Researcher: The target is a DUF3303 domain-containing protein from Paraburkholderia, and the binder is an 82-residue minibinder.

Target sequence: MSAAHRIHDAPHTISDDGSAPRAGIANSDWRRAMKFIVQWNGLPTAEHSVIERFMKTGGNTPDGVKLLGRWHAIGGLHGFAVVEAEDTRGISALALEWGDLLTMSIFPAMTDEDLGAALGKHLAARSK

Starting binder sequence: GYQDVLASFLAEFADEGDPQVQFALAELKAAIAEGDPDDILIKHSKLFSIIMQQNDFSDPDFKKAVRDLEDALVDYLDEEFS

Computed backbone of the complex, before any changes:
């Protein structure tokens, strides 16, 4: 996989993406992508180093980690992101890259769709 | 396998007296017993998040142990659930 393949064609004005539905959720392939909430806090003493590293790396995520969105709190070294990763190795690599400078917390995350499925499964188990 | 690697990792790098560690570990063990690979990943990630807060990330032994643990998890899931 190369960064050159991230070059997007010009956006189409057509909203029909034409994507095929994924195979049913019932398959047990554990390698399907998972989402994570990543939160961080920087210590005041680490500010220069955090800024320097961010400028050098562009804040790029490790291979296998797709950044879905990232927000930086105004006025500090605080923020959070949502990322998507195929497995936990990319998530741990992200933590190891920044953990010397930032206090990081990483939480598995669900979309509304995922939550709905999980709640349905939970309610079915309770009726037994 | 993964459970042996996890046990060694926790013995060296976790505050095993921490109730958050014990609760997350119990959840992970339950997920393993149920054989639910999605839940195993979720509970492993939860436990890993707690351990991150307890360790010095500049420590090369910790870094290696994290990589070894994650490799063991991936191998376990490939063997059991692929």
């Amino acid at each position: 996989m190369s960064a050159a393949h991230r070059i997007h064609d010009a956006p189409h004005t057509i909203s029909d993406d034409g994507s095929a539905p994924r195979a049913g959720i019932a398959n047990s392939d554990w390698r399907r992508a998972m989402k994570f909430i990543v939160q961080w806090n920087g210590l005041p003493t680490a500010e220069h180093s955090v800024i320097e590293r961010f400028m050098k790396t562009g804040g790029n995520t490790p291979d296998g980690v797709k950044l879905l969105g990232r927000w930086h709190a105004i006025g500090g070294l605080h923020g959070f992101a949502v990322v998507e990763a195929e497995d936990t190795r990319g998530i741990s690599a992200l933590a190891l890259e920044w953990g010397d400078l930032l206090t990081m917390s990483i939480f598995p995350a669900m979309t509304d769709e995922d939550l709905g499925a999980a709640l349905g499964k939970h309610l079915a188990a309770r009726s037994k | 396998g993964y459970q042996d690697v996890l046990a060694s990792f926790l013995a060296e790098f976790a505050d095993e007296g921490d109730p958050q560690v014990q609760f997350a570990l119990a959840e992970l063990k339950a997920a393993i017993a149920e054989g639910d690979p999605d839940d195993i990943l979720i509970k492993h990630s939860k436990l890993f998040s707690i351990i991150m807060q307890q360790n010095d990330f500049s420590d090369p032994d910790f870094k290696k142990a994290v990589r070894d643990l994650e490799d063991a998890l991936v191998d376990y899931l490939d063997e059991e659930f692929s």

What site does the binder occupy?

Modeller: Its third and fourth helices lie against a target surface made of strand residues M34, M104, I106 and P108, a helix that includes T88 through G99, and a loop carrying W30, R31 and R32. The site mixes hydrophobic side chains, accessible backbone and positive charge. Every structure and outcome here is computed by a structural model, so the effects are plausible but have not been measured.

Researcher: Call the best design so far the parent, and compare each candidate with it. What does V74I, in the binder's fourth helix, do?

Modeller: It is predicted to leave binding about the same. Valine rests against the target's W30, D87 and R89. Isoleucine, one carbon larger and similarly branched, keeps W30 and R89 but loses D87. The extra carbon finds no new partner, and the starting design remains the parent.

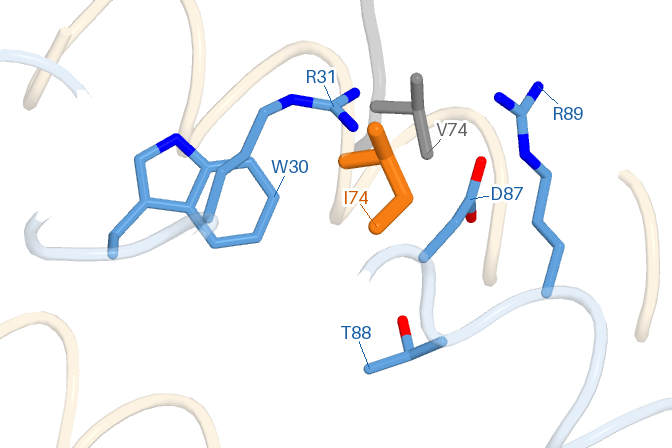
V74I near target W30, D87 and R89, with the old side chain gray, the new one orange and target residues blue. Only one of the repeated predictions is pictured each time, with dashes for its possible hydrogen bonds; the text follows the consensus of the predictions, so the two can differ.

Researcher: What about F57Y, in the loop after the binder's third helix?

Modeller: That candidate is about as likely to bind as the parent, by the model. Phenylalanine lies against target A95, L96 and G99. Tyrosine keeps G99 and trades the others for M104, hydrogen bonding to its backbone, while binder M52 loses target I106. Gains and losses may cancel, and the mutation is not kept.

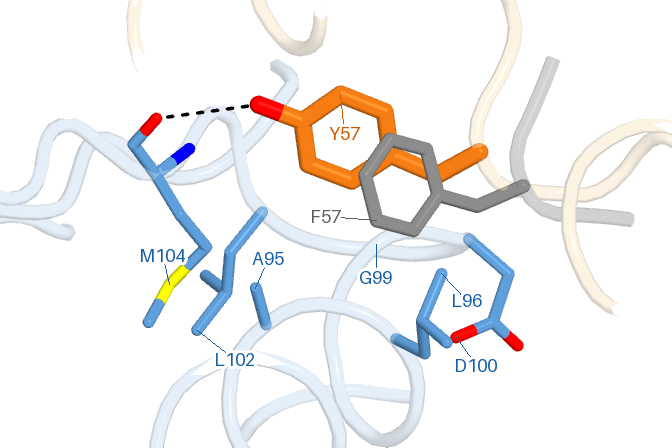
F57Y with target A95, L96, G99 and M104.

Researcher: And V74L, back in the fourth helix?

Modeller: V74L is predicted to diminish binding, so valine stays. The model cannot place this candidate reliably, leaving no contacts to compare with valine's on target W30, D87 and R89. Since isoleucine is the same size and is tolerated, leucine's different branching may be the difficulty.

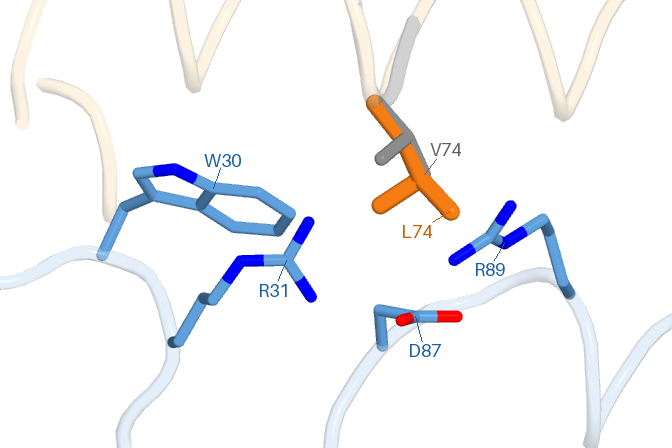
V74L overlaid on the parent's pose, beside target W30, D87 and R89.

Researcher: How does D38N, early in the third helix, fare?

Modeller: Predicted binding hardly changes, and the parent stands. Aspartate forms a salt bridge with target R32, whereas the neutral asparagine only grazes target W30 and M110. That salt bridge seems to contribute little, as is common for charge pairs that water can reach.

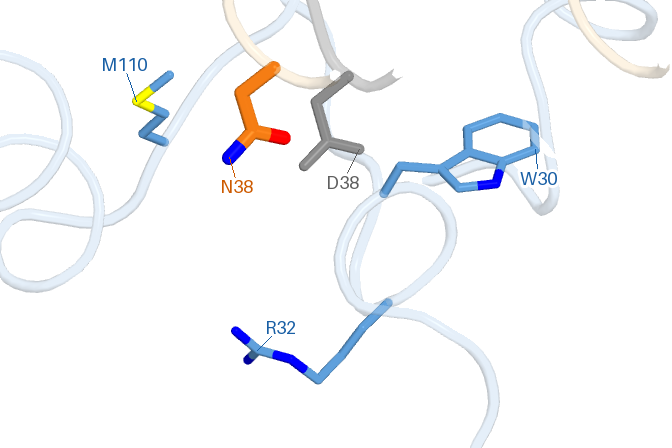
D38N with target W30, R32 and M110.

Researcher: What happens with I42V, a turn further along?

Modeller: It makes no real difference to predicted binding and is left behind. The smaller valine still meets target P108, as isoleucine does. Elsewhere, binder D36 loses its salt bridge to target K121 and binder E70 stops packing against target T88, apparently at little cost.

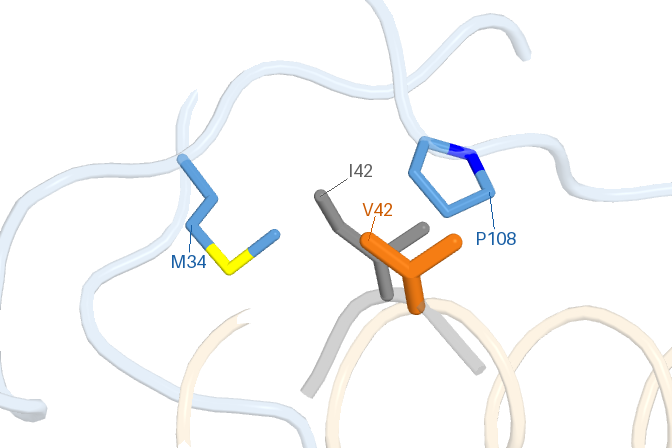
I42V beside target M34 and P108.

Researcher: And S82D, at the binder's C-terminus?

Modeller: This candidate is less likely to bind, by the model, and is dropped. Serine only brushes target W30, and the aspartate version has no dependable bound arrangement. The mutation adds negative charge to an already acidic end of the binder, but the contacts do not explain the decline.

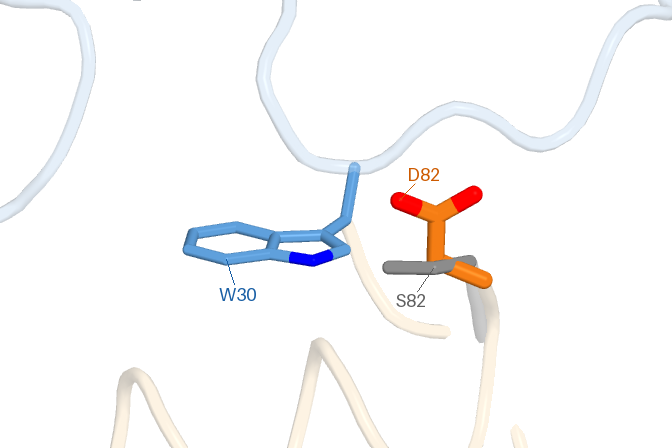
S82D overlaid on the parent's pose, near target W30.

Researcher: What does D36N do in the loop before the third helix?

Modeller: The model expects binding to hold steady. Aspartate pairs with target K121, while asparagine makes no lasting contact with the target. This salt bridge also looks dispensable, though removing it gains nothing, so D36 stays.

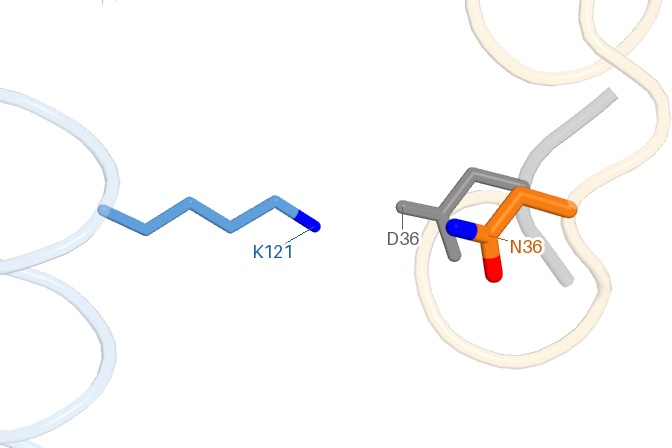
D36N with target K121.

Researcher: How about V74A in the fourth helix?

Modeller: It comes out about as likely to bind as the parent, by the model, and is not adopted. Alanine trims away the methyl groups valine presents to target W30, D87 and R89. The candidate's placement is uncertain, however, so this is weak evidence that those contacts can be spared.

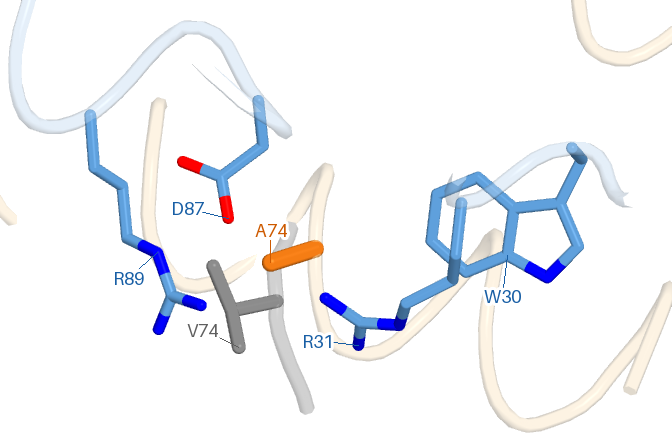
V74A among target W30, R31, D87 and R89.

Researcher: What about P37Y, at the start of the third helix?

Modeller: The mutation is predicted to diminish binding, and proline is retained. Proline sits against target W30, while the tyrosine candidate settles into no reliable position. Proline's compact ring suits both helix starts and aromatic neighbours, so either role could be what is lost.

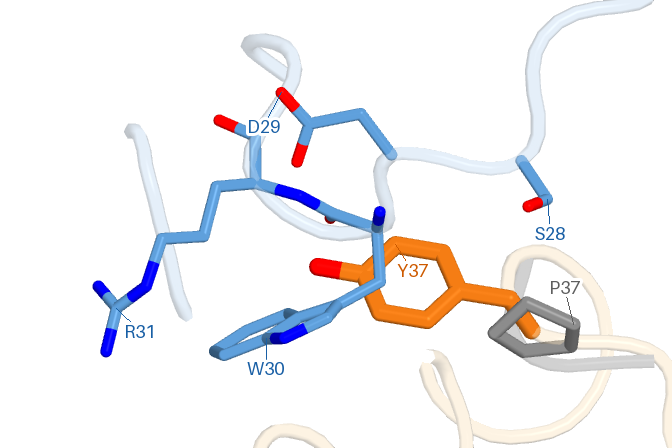
P37Y overlaid on the parent's pose, by target S28, D29, W30 and R31.

Researcher: And S45M, in the middle of that helix?

Modeller: Modelled binding is essentially unchanged. Serine touches target P108. Methionine keeps that contact and extends to target F36, T88 and I91, while binder I42 picks up target M34. The added packing may be offset by the cost of confining a long, flexible side chain. The parent keeps serine.

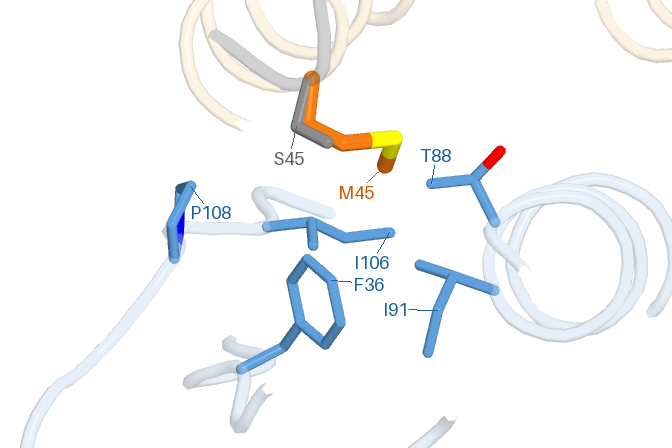
S45M with target F36, T88, I91 and P108, the parent overlaid on the new pose.

Researcher: What does L41Y, also in the third helix, do?

Modeller: By the model, it makes the design less likely to bind, so it is set aside. Leucine nestles against target W30 and M34. With tyrosine there is no trustworthy picture of the complex, though its rigid ring may be too bulky for that space.

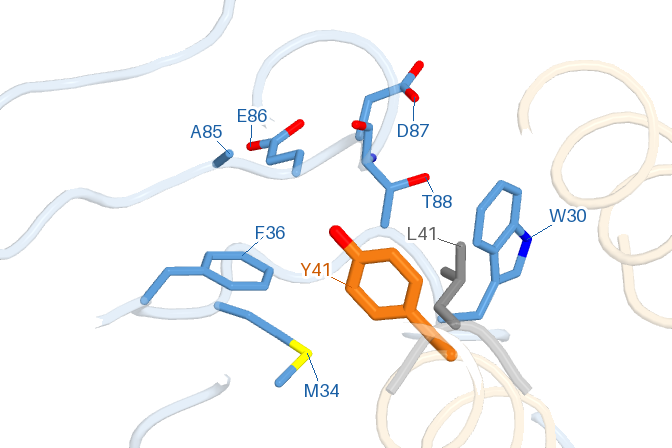
L41Y among target W30, M34, F36 and T88.

Researcher: And L41Q at the same position?

Modeller: L41Q is predicted to boost binding greatly, and this candidate becomes the parent. Glutamine preserves leucine's contacts with target W30 and M34 and also reaches T88, although binder M52 loses target A95. A slender side chain with a polar tip plausibly suits a spot where hydrophobic residues meet a threonine.

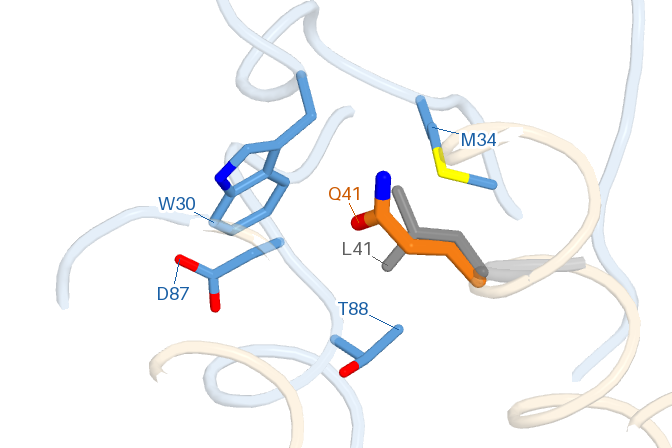
L41Q with target W30, M34 and T88, the earlier binder overlaid on the new pose.

Researcher: On that parent, what does S82W do at the C-terminus?

Modeller: The candidate is far less likely to bind, by the model, and is discarded. In this parent, serine hydrogen bonds to target W30, whereas with tryptophan the binder cannot be placed with confidence. Together with S82D, this suggests that the terminus favors something small and uncharged.

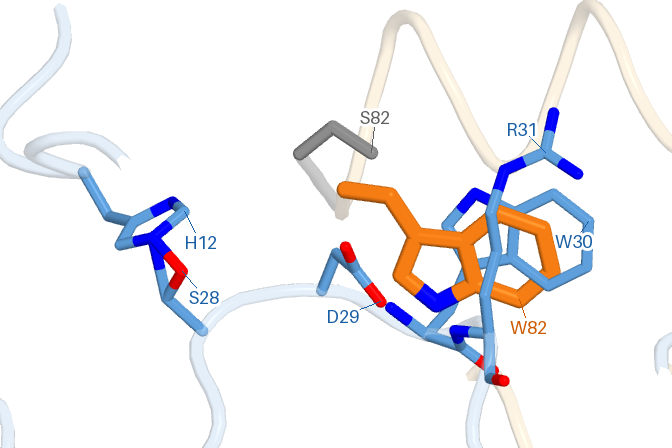
S82W overlaid on the parent's pose, near target H12, W30 and R31.

Researcher: How does S45F in the third helix fare?

Modeller: It is predicted to diminish binding, so serine stays. Phenylalanine exchanges serine's contact with target P108 for F36, T88, I91 and I106. Binder E70 gains a hydrogen bond to target S92, but binder S82 loses its bond to target W30. Perhaps the stiff ring shifts the interface in a way flexible methionine need not, although their parents differ.

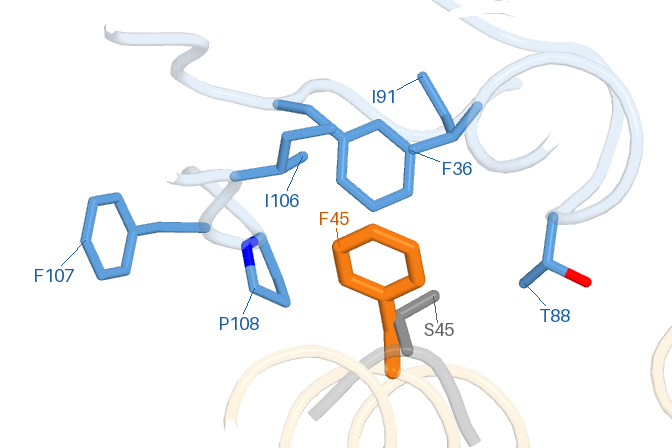
S45F among target F36, T88, I91, I106 and P108.

Researcher: What about F57A, in the loop between the third and fourth helices?

Modeller: This one is more likely to bind, by the model, making L41Q+F57A the parent. Alanine keeps target G99 and gives up A95 and L96, but other binder residues take those over: M52 regains A95 and F62 meets L96. Binder E70 also gains a hydrogen bond to target S92. Removing the ring, which tyrosine retains, may let the binder settle better against the target helix.

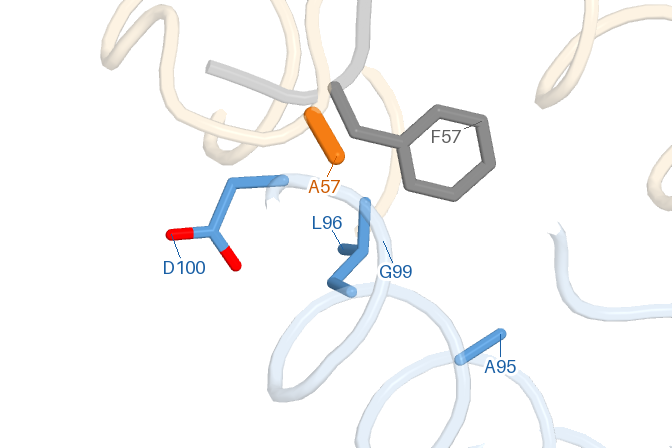
F57A beside target A95, L96, G99 and D100.

Researcher: And K63V, early in the fourth helix?

Modeller: Predicted binding stays level. Lysine only skims target L96, while valine packs against it. That hydrophobic pairing is chemically reasonable but seems too minor to matter, and it is not carried forward.

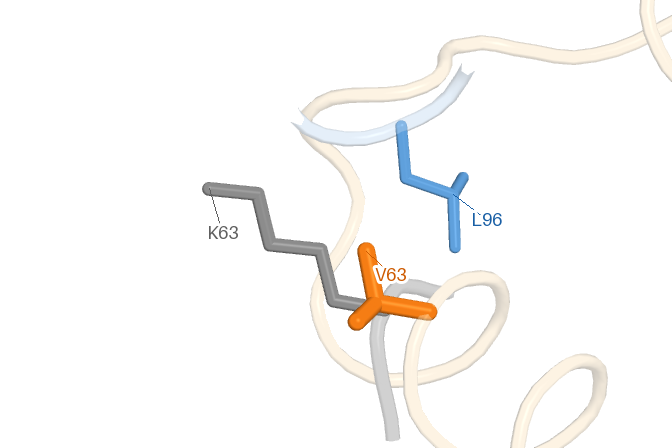
K63V with target L96.

Researcher: What happens with Q41I in the third helix?

Modeller: The model predicts that it diminishes binding, so glutamine remains. Isoleucine holds on to target W30 and M34 but loses T88, giving the same contacts as the original leucine. That supports the idea that glutamine's reach or polarity near T88 is what helps.

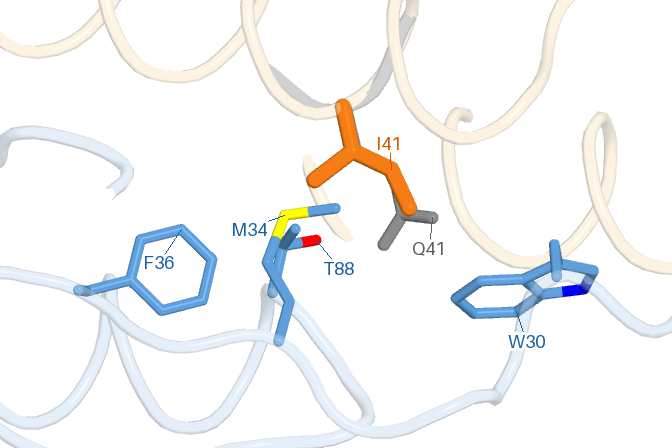
Q41I with target W30, M34 and T88, the parent overlaid on the new pose.

Researcher: And D38Q, near the start of that helix?

Modeller: D38Q is predicted to boost binding and is kept. In place of aspartate's salt bridge to target R32, glutamine lies against R32 and M34 and hydrogen bonds to the backbone of target W30. Binder I42 loses target M34. Asparagine brings no gain on the starting design, so the benefit probably depends on glutamine's extra length as well as its amide.

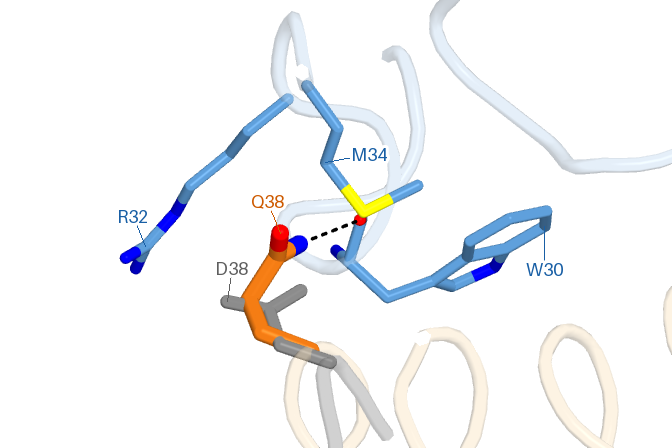
D38Q with target W30, R32 and M34.

Researcher: Which design is best overall?

Modeller: L41Q+F57A+D38Q. It is far more likely to bind than the starting design, by the model, and its interface is predicted with confidence.

Final binder sequence: GYQDVLASFLAEFADEGDPQVQFALAELKAAIAEGDPQDIQIKHSKLFSIIMQQNDASDPDFKKAVRDLEDALVDYLDEEFS

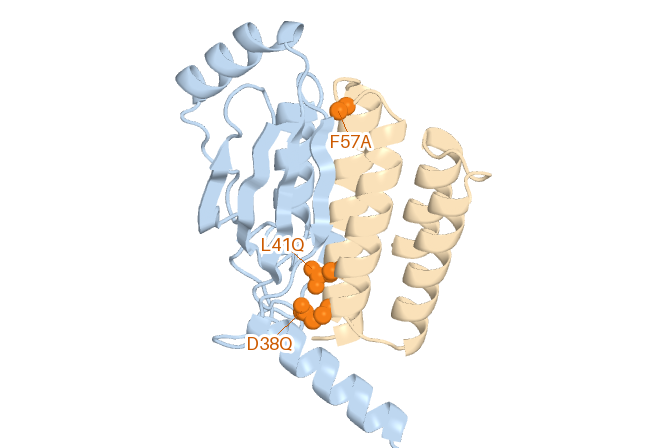
The final complex, with the target pale blue, the binder pale orange and the side chains from L41Q+F57A+D38Q as orange spheres.

Researcher: So what does this target want from a binder?

Modeller: The predictions favor a binder that surrounds target W30, here with P37, Q41, V74, L77, D78 and F81. Glutamine is preferred at binder position 41, where it spans target W30, M34 and T88, and at 38, where it reaches the target's loop backbone.

Binder S49 and Q53 hydrogen bond to the strand backbone at target I106 and M104, respectively. Hydrophobic binder residues F48, M52, F62 and V66 cover the target helix, and binder E70 hydrogen bonds to its T88 and S92. Those roles rest on the modelled structure alone, since no candidate varies them.

The predictions also favor a small side chain at binder position 57, proline at 37, valine or isoleucine at 74, and serine at 82. They give little reward for the salt bridges from 36 and 38, or for extra packing from 45 and 63. They argue against leucine at 74, aspartate at 82, leucine or isoleucine at 41, and the bulky aromatic residues tried at 37, 41, 45 and especially 82.